Designing an antibody against a methionine sulfoxide reductase

The target is peptide-methionine (S)-S-oxide reductase from Rhodobacterales, possibly a single domain of it: MTPPADLPALLAAVPAGTSTGRACDKRYIVTRNQFNAGRSTKLVAEELGGGDYISMNFYNLASGPRLYPCEMPAEKVIAFLRAYVADPVPTPCAD

The starting antibody Fv is: VH: QVQLQQSGPRLVRPSQTLSLTCAISGDSVSREFILWSWIRQSPSRGLEWLGRTYYFDEWYNDYAVSVKSRITVNPDTSRNQFTLQLNSVTPEDTALYYCARADLKEFSWGFDYWGQGTLVTVSS VL: QSALTQPASVSGSPGQSITISCTGTSSDVGRFHFLSWYQQHPDKAPKVLLYDVSKRASGVSSRFSGSKSGNTASLTISGLQAEDQADYHCSSSALRRGVVFGGGTKLTVL

The predicted pose of the binder on its target:
């Protein structure tokens, strides 16, 4: 499906690789991988303790962006990404 | 190099508790993004994941539905190990038991390191 | 009981290519994007070959490749060698449902 206009920016704000964060007062472990030179994105988010789960693929096609949720309504994925805030990255050591 | 060394009794009587320990070297049981699991193998059931423990600011457990009422997996940070306790065992719990690690940062929910295995027999 | 179905056995001759399938329901294979393959020789612990469908673990030969289409994942072994004779297991992983293993496939070389 065609995603809302804000979705690409929300997806890009999720840290690459595996990280943690929160949505709707729940903690998640989230994996965001890109492939095909960044044109394709896979995201899987799972609630710590195993209560909830989000899975999707996102493609930047010449015909426009496409969101494919995995075994769930698209609105579930969209609501998750709009609510998700990544945990702070640890501060690097100062030079 | 990560190594997982198992220990525990190999014979357990029915209705008792099966207890196994997995000692970790080359890694920390409390390291974030690492899942520490117990898996068993038998001819009739093949490989069967039982449960795990992991740490993200606090400890979490996930258990297989089939054993959830009887299983506990506990970390021990002072000894850098984790344990399996399976209560009220029957002969159906006879199996080769493994501990195993999964590293989520490497995009791997697969088990990259395994213990040597402990054959546990449940018999009177 | 396993929710991932593998053939009980497959066989091939040295130098051939063989494929081992791992089929689940759409909720198992499609929901779990962290599909892995393991090789297990007799009296040994399983050893991870592939993770995340097609990524090879460190030290694993490029003769091992993986793919997924619909509800079926496949492990392909090209240039079959005698030491490839072993049991092969697939698994699918998630926090919500834990880990599910396939029933295993015994590969016989010639």
């Amino acid at each position: 499906m065609t995603p809302p206009a804000d979705l690409p920016a929300l997806l890009a704000a999720v840290p690459a690789g595996t990280s943690t964060g929160r949505a709707c007062d729940k903690r998640y472990i989230v994996t965001r991988n890109q492939f095909n030179a960044g044109r394709s994105t896979k995201l899987v988010a799972e609630e710590l303790g195993g209560g909830d789960y989000i899975s999707m693929n996102f493609y930047n096609l010449a015909s426009g962006p496409r969101l494919y949720p995995c075994e769930m309504p698209a609105e579930k994925v969209i609501a998750f990404l709009r609510a998700y805030v990544a945990d702070p990255v640890p501060t690097p050591c100062a030079d | 190099q990560v190594q997982l060394q198992q220990s525990g009794p190999r014979l357990v009587r029915p209705s008792q508790t099966l207890s196994l320990t997995c000692a970790i070297s080359g890694d920390s049981v409390s390291r974030e993004f690492i899942l520490w699991s117990w898996i068993r193998q038998s001819p009739s059931r093949g490989l069967e994941w039982l449960g795990r423990t992991y740490y993200f600011d606090e400890w979490y457990n996930d258990y297989a539905v089939s054993v959830k009422s009887r299983i506990t997996v506990n970390p021990d940070t002072s000894r850098n190990q984790f344990t399996l306790q399976l209560n009220s065992v029957t002969p159906e719990d006879t199996a080769l038991y493994y501990c195993a690690r999964a590293d989520l940062k490497e995009f791997s929910w697969g088990f990259d390191y395994w213990g040597q295995g402990t054959l546990v027999t449940v018999s009177s | 009981q396993s929710a991932l179905t593998q053939p009980a056995s497959v066989s091939g001759s040295p130098g051939q290519s063989i494929t081992i399938s791992c089929t689940g329901t759409s909720s198992d294979v499609g929901r779990f994007h962290f599909l892995s393959w393991y090789q297990q020789h007799p009296d040994k612990a399983p050893k991870v070959l592939l993770y995340d469908v097609s990524k090879r673990a460190s030290g694993v030969s490029s003769r091992f490749s993986g793919s997924k289409s619909g509800n079926t994942a496949s492990l392909t072994i090209s240039g079959l060698q005698a030491e490839d004779q072993a049991d092969y297991h697939c698994s699918s992983s998630a926090l919500r449902r834990g880990v599910v293993f396939g029933g295993g496939t015994k590969l016989t070389v010639l």

The site consists of target strands bearing Thr18, Ser19, Thr20, Arg27, Ile29, Thr31, Lys42, Val44, Glu46, Tyr53 and Ser55, with loops supplying Leu48 through Asp52 and Glu71. Antibody residues are marked heavy or light and numbered sequentially along each chain; unmarked residues belong to the target. Every structure and every verdict on binding here comes from computation, with nothing measured.

1. Problem: Heavy Phe33 lies across target Thr18, Ser19 and Thr20. What follows from changing heavy phenylalanine 33 to glutamine? Solution: Predicted affinity is far lower, and the starting antibody remains the working design. The mutant cannot be placed reliably on the target. A flexible polar amide is probably a poor substitute for a flat ring covering a strand.

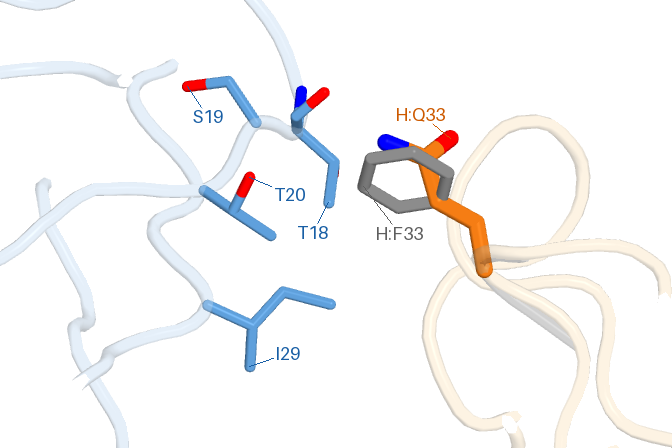
Heavy phenylalanine 33 (gray) to glutamine (orange) is laid onto the earlier pose beside target Thr18, Ser19, Thr20 and Ile29 (blue). These views use one predicted model apiece and draw its polar contacts as dashes; some don't hold up in repeat predictions, and the text doesn't count them.

2. Problem: Neither heavy Leu35 nor light Val29 touches the target consistently. What if we change heavy leucine 35 to phenylalanine and light valine 29 to glycine? Solution: The pair is predicted to boost binding, and this mutant becomes the working design. Heavy Phe35 rests against Ile29, while light Gly29 makes no lasting contact. The larger ring plausibly reaches a hydrophobic surface that leucine misses, though neither change is tested alone.

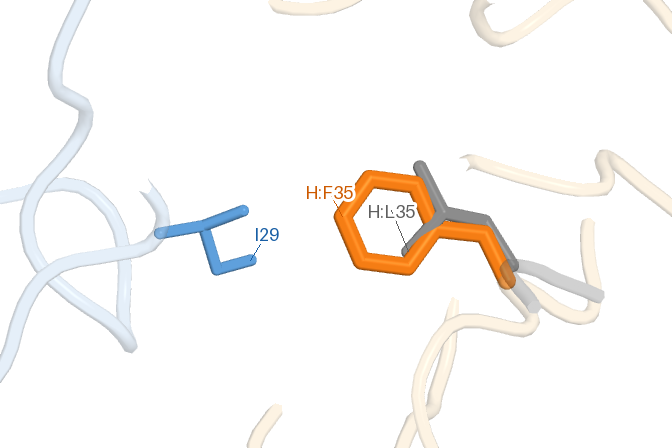
Heavy leucine 35 to phenylalanine is shown with target Ile29.

3. Problem: Heavy Tyr54 hydrogen-bonds to the Gly49 backbone; heavy Leu104 touches Ile29 and bonds through its own backbone to Thr18. How does changing heavy tyrosine 54 to isoleucine and heavy leucine 104 to tyrosine turn out? Solution: The mutant is predicted to bind far worse and is dropped. Its pose is uncertain. Isoleucine lacks the hydroxyl and the new tyrosine may crowd the strands, so either could be responsible.

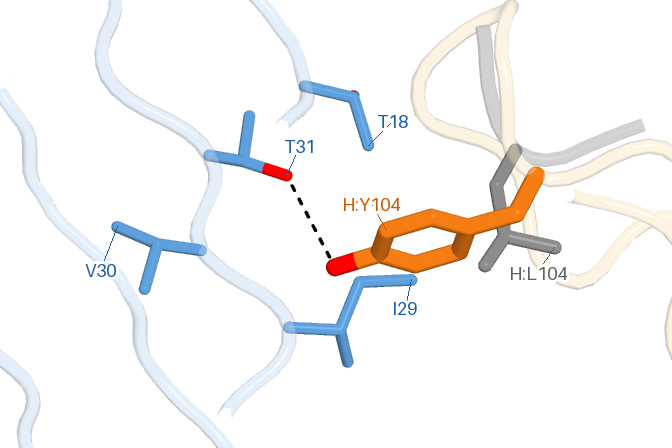
Heavy leucine 104 to tyrosine appears beside target Thr18, Ile29, Val30 and Thr31.

4. Problem: Return to the ring over Thr18, Ser19 and Thr20. What does changing heavy phenylalanine 33 to asparagine do? Solution: It is predicted to diminish binding greatly, so phenylalanine stays. No dependable complex emerges. As with glutamine, the likely cost is the loss of a broad nonpolar face.

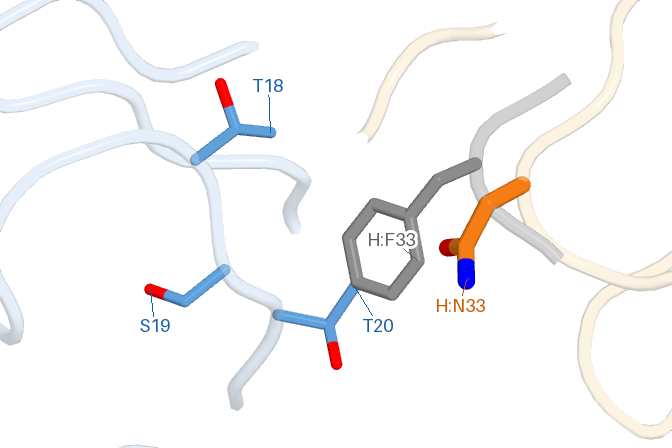
Heavy phenylalanine 33 to asparagine is shown with target Thr18, Ser19 and Thr20.

5. Problem: Light Ser26 only grazes Glu71. What happens on changing light serine 26 to lysine? Solution: Predicted affinity is about the same, and the change is not kept. Lysine also just brushes Glu71, forming no salt bridge, while elsewhere heavy Trp109 meets Glu46. This position seems too peripheral for an opposite charge to help.

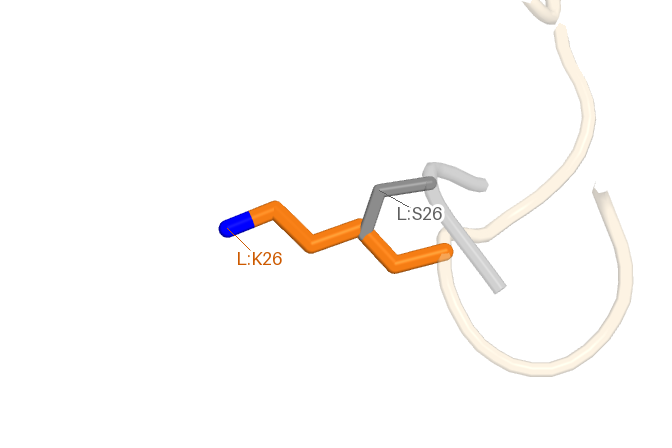
Light serine 26 to lysine is shown with no target residue near enough to draw.

6. Problem: Light His33 touches Lys42 and Val44 and hydrogen-bonds to Ser55; light Leu95 lies against Val44, Glu46 and Tyr53. What comes of changing light histidine 33 to aspartate and light leucine 95 to phenylalanine? Solution: The mutant is predicted to bind about as well, and the working design stands. Light Asp33 forms a salt bridge with Lys42, touches Val44 and hydrogen-bonds to Tyr53 and Ser55. Heavy Trp109 gains contacts with Thr31 and Glu46, and the light Gly29 backbone bonds to Glu71. However, light Phe95 retains only Tyr53, which light Arg96 releases. Gains and losses may cancel.

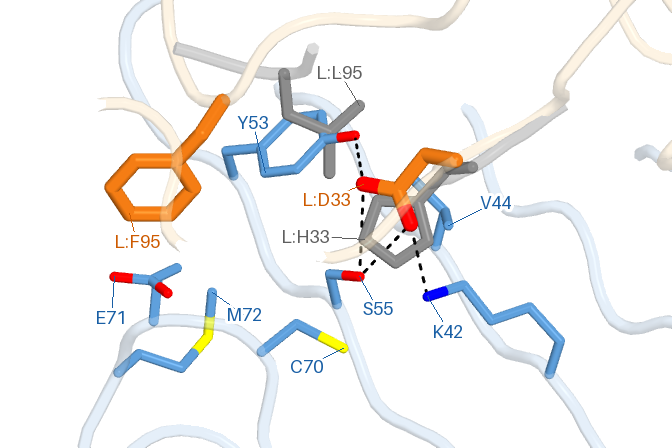
Light histidine 33 to aspartate and light leucine 95 to phenylalanine appear near target Lys42, Val44, Tyr53 and Ser55, with the old binder laid onto the new pose.

7. Problem: Take that same histidine, set against Lys42, Val44 and Ser55. What if the only change is light histidine 33 to serine? Solution: Predicted affinity is lower, so histidine stays. Serine scarcely reaches Lys42 and Val44, the Ser55 bond disappears, and light Phe34 loses Val44. Since aspartate keeps that bond in the previous mutant, the position probably needs a polar group with enough reach.

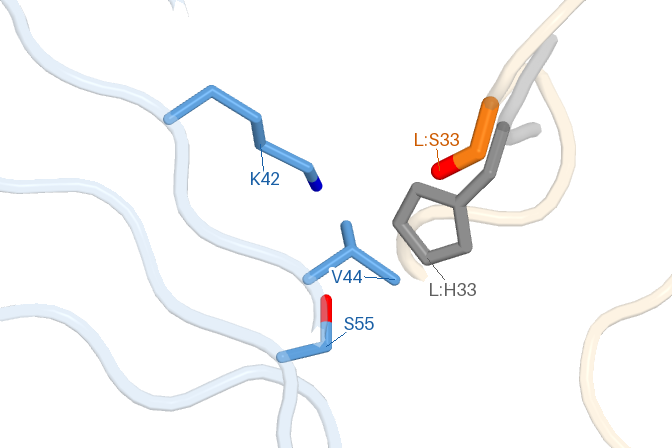
Light histidine 33 to serine is shown with target Lys42, Val44 and Ser55.

8. Problem: Light Leu95 contacts Val44, Glu46 and Tyr53. How does changing light leucine 95 to valine fare? Solution: Predicted binding hardly moves, and leucine is retained. Valine holds Glu46 and Tyr53 but misses Val44, while heavy Trp109 picks up Glu46. A smaller hydrophobic side chain apparently suffices here.

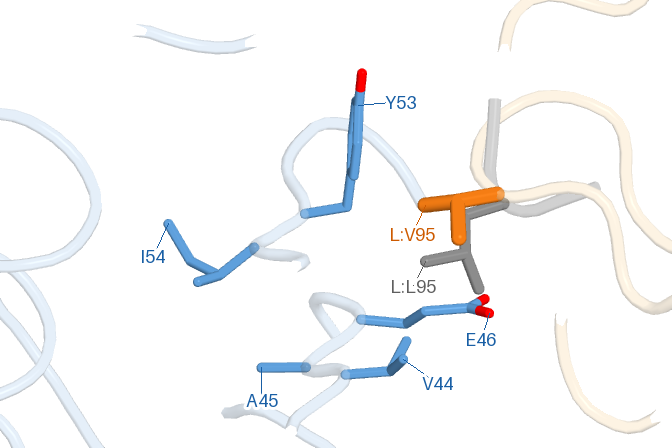
Light leucine 95 to valine appears beside target Val44, Glu46 and Tyr53.

9. Problem: Light Ser27 makes only glancing contact with Glu71. What should we expect from changing light serine 27 to tyrosine? Solution: Predicted affinity is essentially unchanged, and serine stays. The ring engages Glu71 no more than serine does, although heavy Trp109 again meets Glu46. Extra bulk at this edge probably remains largely in solvent.

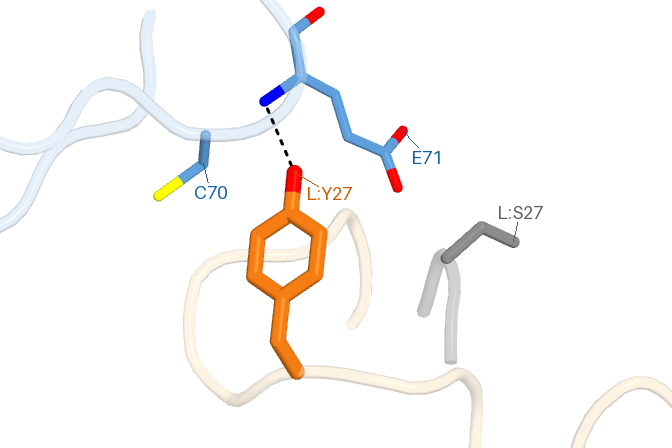
Light serine 27 to tyrosine is shown near target Cys70 and Glu71, with the old binder laid onto the new pose.

10. Problem: Light Arg31 hydrogen-bonds to Tyr53 and leans on Glu71. What is the effect of changing light arginine 31 to valine? Solution: The mutant is predicted to bind similarly and is not adopted. Valine has no persistent target contact, suggesting that arginine's interactions contribute little overall, perhaps because water competes for them.

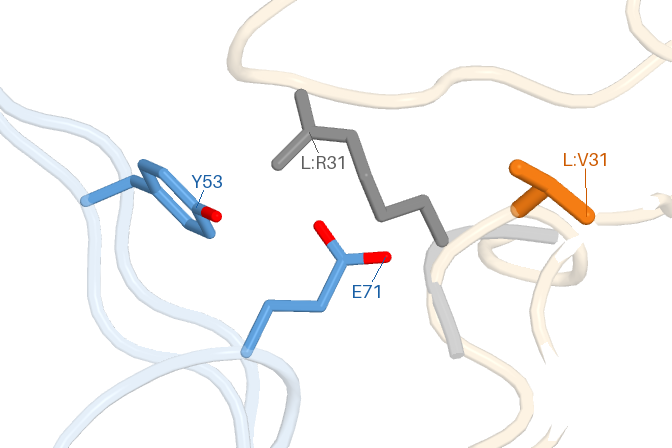
Light arginine 31 to valine is shown with target Tyr53 and Glu71.

11. Problem: Heavy Tyr60 rests on the loop residue Leu48. What happens when we change heavy tyrosine 60 to methionine? Solution: Predicted affinity is much lower, and tyrosine is kept. Methionine still touches Leu48, but heavy Phe35 loses Ile29. The rigid ring may help seat the surrounding interface in a way that a flexible chain cannot.

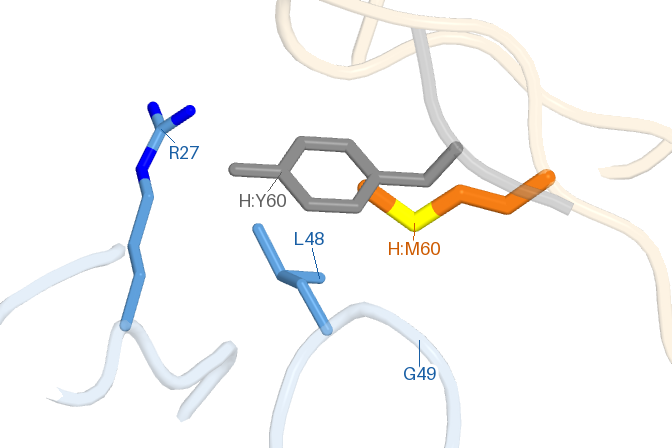
Heavy tyrosine 60 to methionine appears beside target Arg27, Leu48 and Gly49.

12. Problem: Heavy Tyr54 hydrogen-bonds to the backbone of Gly49. What about changing heavy tyrosine 54 to tryptophan? Solution: This is predicted to diminish binding sharply and is discarded. With no trustworthy pose, the reason is an inference: tryptophan is aromatic too, but lacks the hydroxyl and may be too wide to fit beside the loop.

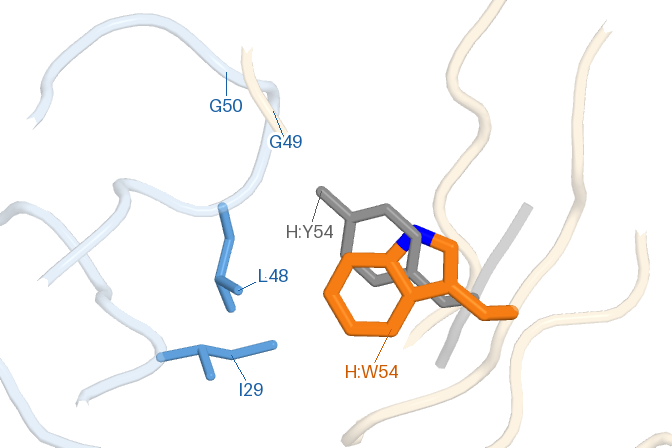
Heavy tyrosine 54 to tryptophan is shown with target Ile29, Leu48, Gly49 and Gly50.

13. Problem: Heavy Tyr60 touches Leu48, and light Arg96 lies against Tyr53. Where does changing heavy tyrosine 60 to leucine and light arginine 96 to aspartate lead? Solution: The mutant is predicted to bind far worse and is set aside. Its contacts cannot be assigned reliably. Loss of the ring would fit the methionine result, but an acid near Glu46 could also contribute.

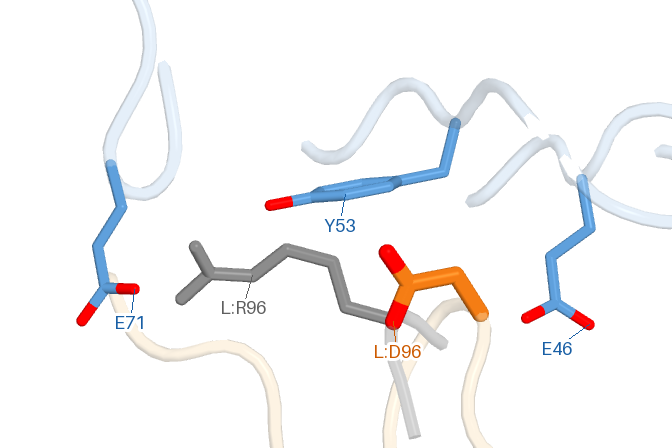
Light arginine 96 to aspartate appears beside target Glu46, Tyr53 and Glu71.

14. Problem: Heavy Trp109 sits against Ile29. What results from changing heavy tryptophan 109 to threonine? Solution: Predicted affinity stays about level, and the working design is unaltered. Threonine makes no consistent contact, and light Leu95 loses Val44. Despite its size, the tryptophan seems to add little.

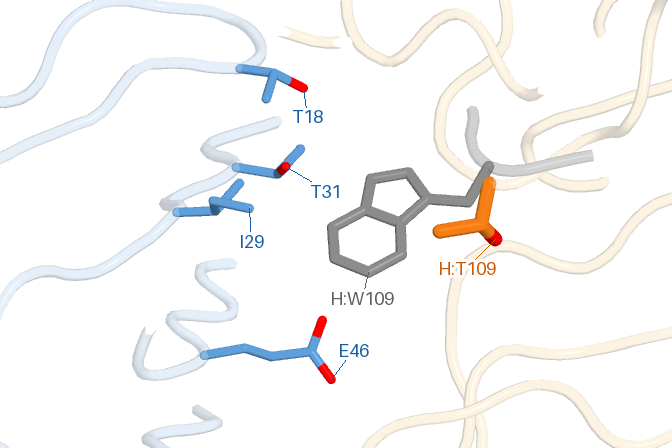
Heavy tryptophan 109 to threonine is shown with target Thr18, Ile29, Thr31 and Glu46.

15. Problem: Heavy Phe33 covers Thr18 through Thr20, while light Asp52 just skims target Asn33. What if we change heavy phenylalanine 33 to arginine and light aspartate 52 to arginine? Solution: Together they are predicted to diminish binding greatly, and neither is kept. No convincing pose is found. Removing the ring is the likelier cause, given the earlier mutants, but the effects are not separated.

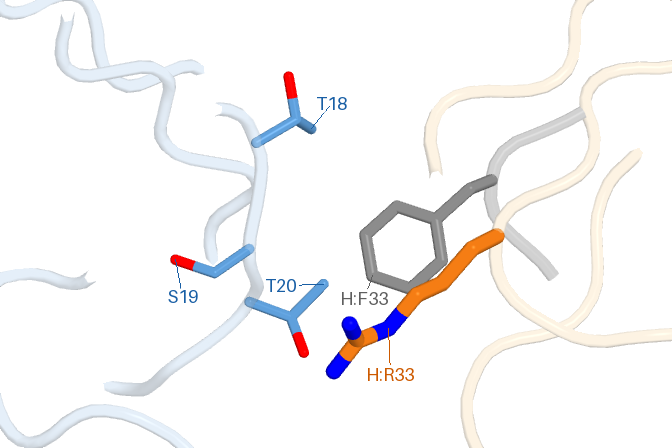
Heavy phenylalanine 33 to arginine appears beside target Thr18, Ser19 and Thr20.

16. Problem: Heavy Phe33 lies on that same strand, and light Arg31 contacts Tyr53 and Glu71. How does changing heavy phenylalanine 33 to glutamine and light arginine 31 to lysine play out? Solution: Predicted affinity is far lower, and the mutant is dropped. Its placement is unresolved. The glutamine change alone already gives a large predicted loss, so it probably accounts for this one.

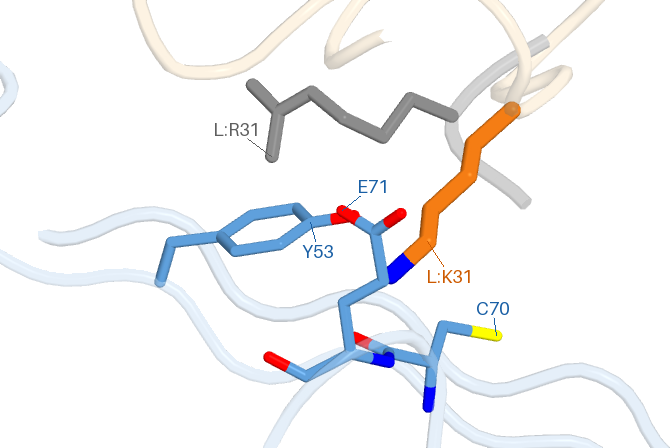
Light arginine 31 to lysine is shown with target Tyr53, Cys70 and Glu71.

17. Problem: Consider again heavy Trp109, which touches Ile29. What does changing heavy tryptophan 109 to arginine do? Solution: The mutant is predicted to bind better and becomes the working design. Arginine hydrogen-bonds to Thr31 and forms a salt bridge with Glu46, while heavy Arg52 loses its own bridge to Glu46 and light His33 leaves Val44. Since threonine makes little difference, the gain likely comes from arginine's reach and charge rather than from removing the ring.

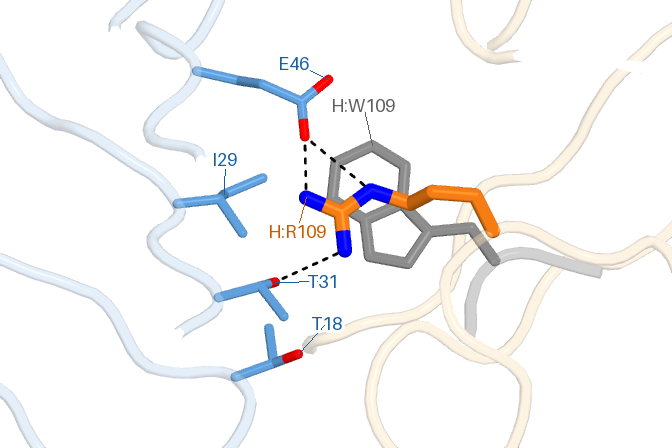
Heavy tryptophan 109 to arginine appears beside target Thr18, Ile29, Thr31 and Glu46.

18. Problem: Light Arg31 now only brushes Glu71. What follows from changing light arginine 31 to aspartate? Solution: Predicted affinity is much the same, and arginine stays. Aspartate puts a negative charge near Glu71 without evident cost, perhaps because solvent screens the repulsion. That agrees with this position's tolerance of valine.

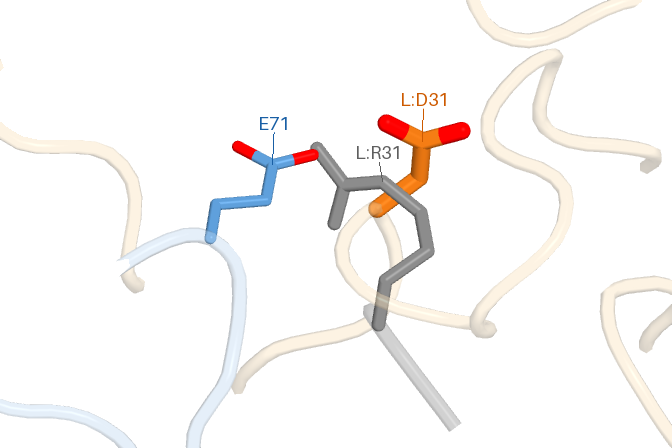
Light arginine 31 to aspartate is shown with target Glu71.

The best design overall carries heavy leucine 35 to phenylalanine, light valine 29 to glycine and heavy tryptophan 109 to arginine. It is predicted to bind far better than the starting antibody, with a confidently modelled interface.

Its sequence is: VH: QVQLQQSGPRLVRPSQTLSLTCAISGDSVSREFIFWSWIRQSPSRGLEWLGRTYYFDEWYNDYAVSVKSRITVNPDTSRNQFTLQLNSVTPEDTALYYCARADLKEFSRGFDYWGQGTLVTVSS VL: QSALTQPASVSGSPGQSITISCTGTSSDGGRFHFLSWYQQHPDKAPKVLLYDVSKRASGVSSRFSGSKSGNTASLTISGLQAEDQADYHCSSSALRRGVVFGGGTKLTVL

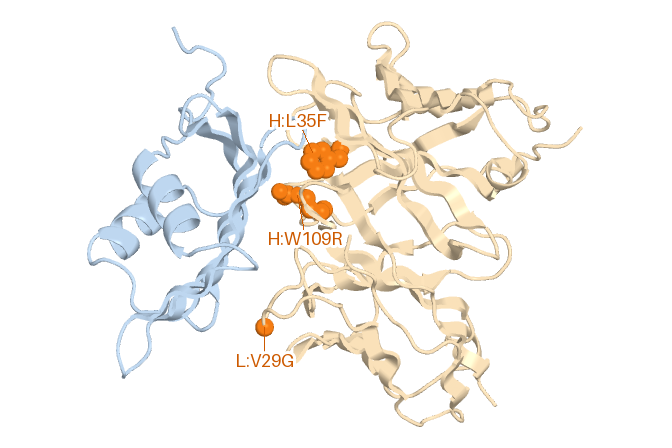
The whole complex shows the target in pale blue and the antibody in pale orange, with side chains that differ from the start as orange spheres.

What does this target want from a binder? The predictions favor heavy-chain aromatic rings spread over its strands and the adjoining loop: heavy Phe33 on Thr18 through Thr20, heavy Tyr54 bonding to the Gly49 backbone, and heavy Tyr60 on Leu48. Heavy Phe35 on Ile29 fits this pattern, though its benefit is seen only together with light Gly29. Heavy Phe56 and the salt bridge from heavy Asp57 to Arg27 are present in both the starting and final models, but go untested.

The predictions also favor a long, positive side chain at heavy 109 to reach Thr31 and Glu46, and a polar one at light 33 long enough to meet Ser55. Light 95 tolerates the hydrophobic alternatives tried, while single changes at light 26, 27 and 31, near Glu71, make little difference. They argue against polar or charged replacements at heavy 33, giving up tyrosine at heavy 54 or heavy 60, and shortening light 33 to serine.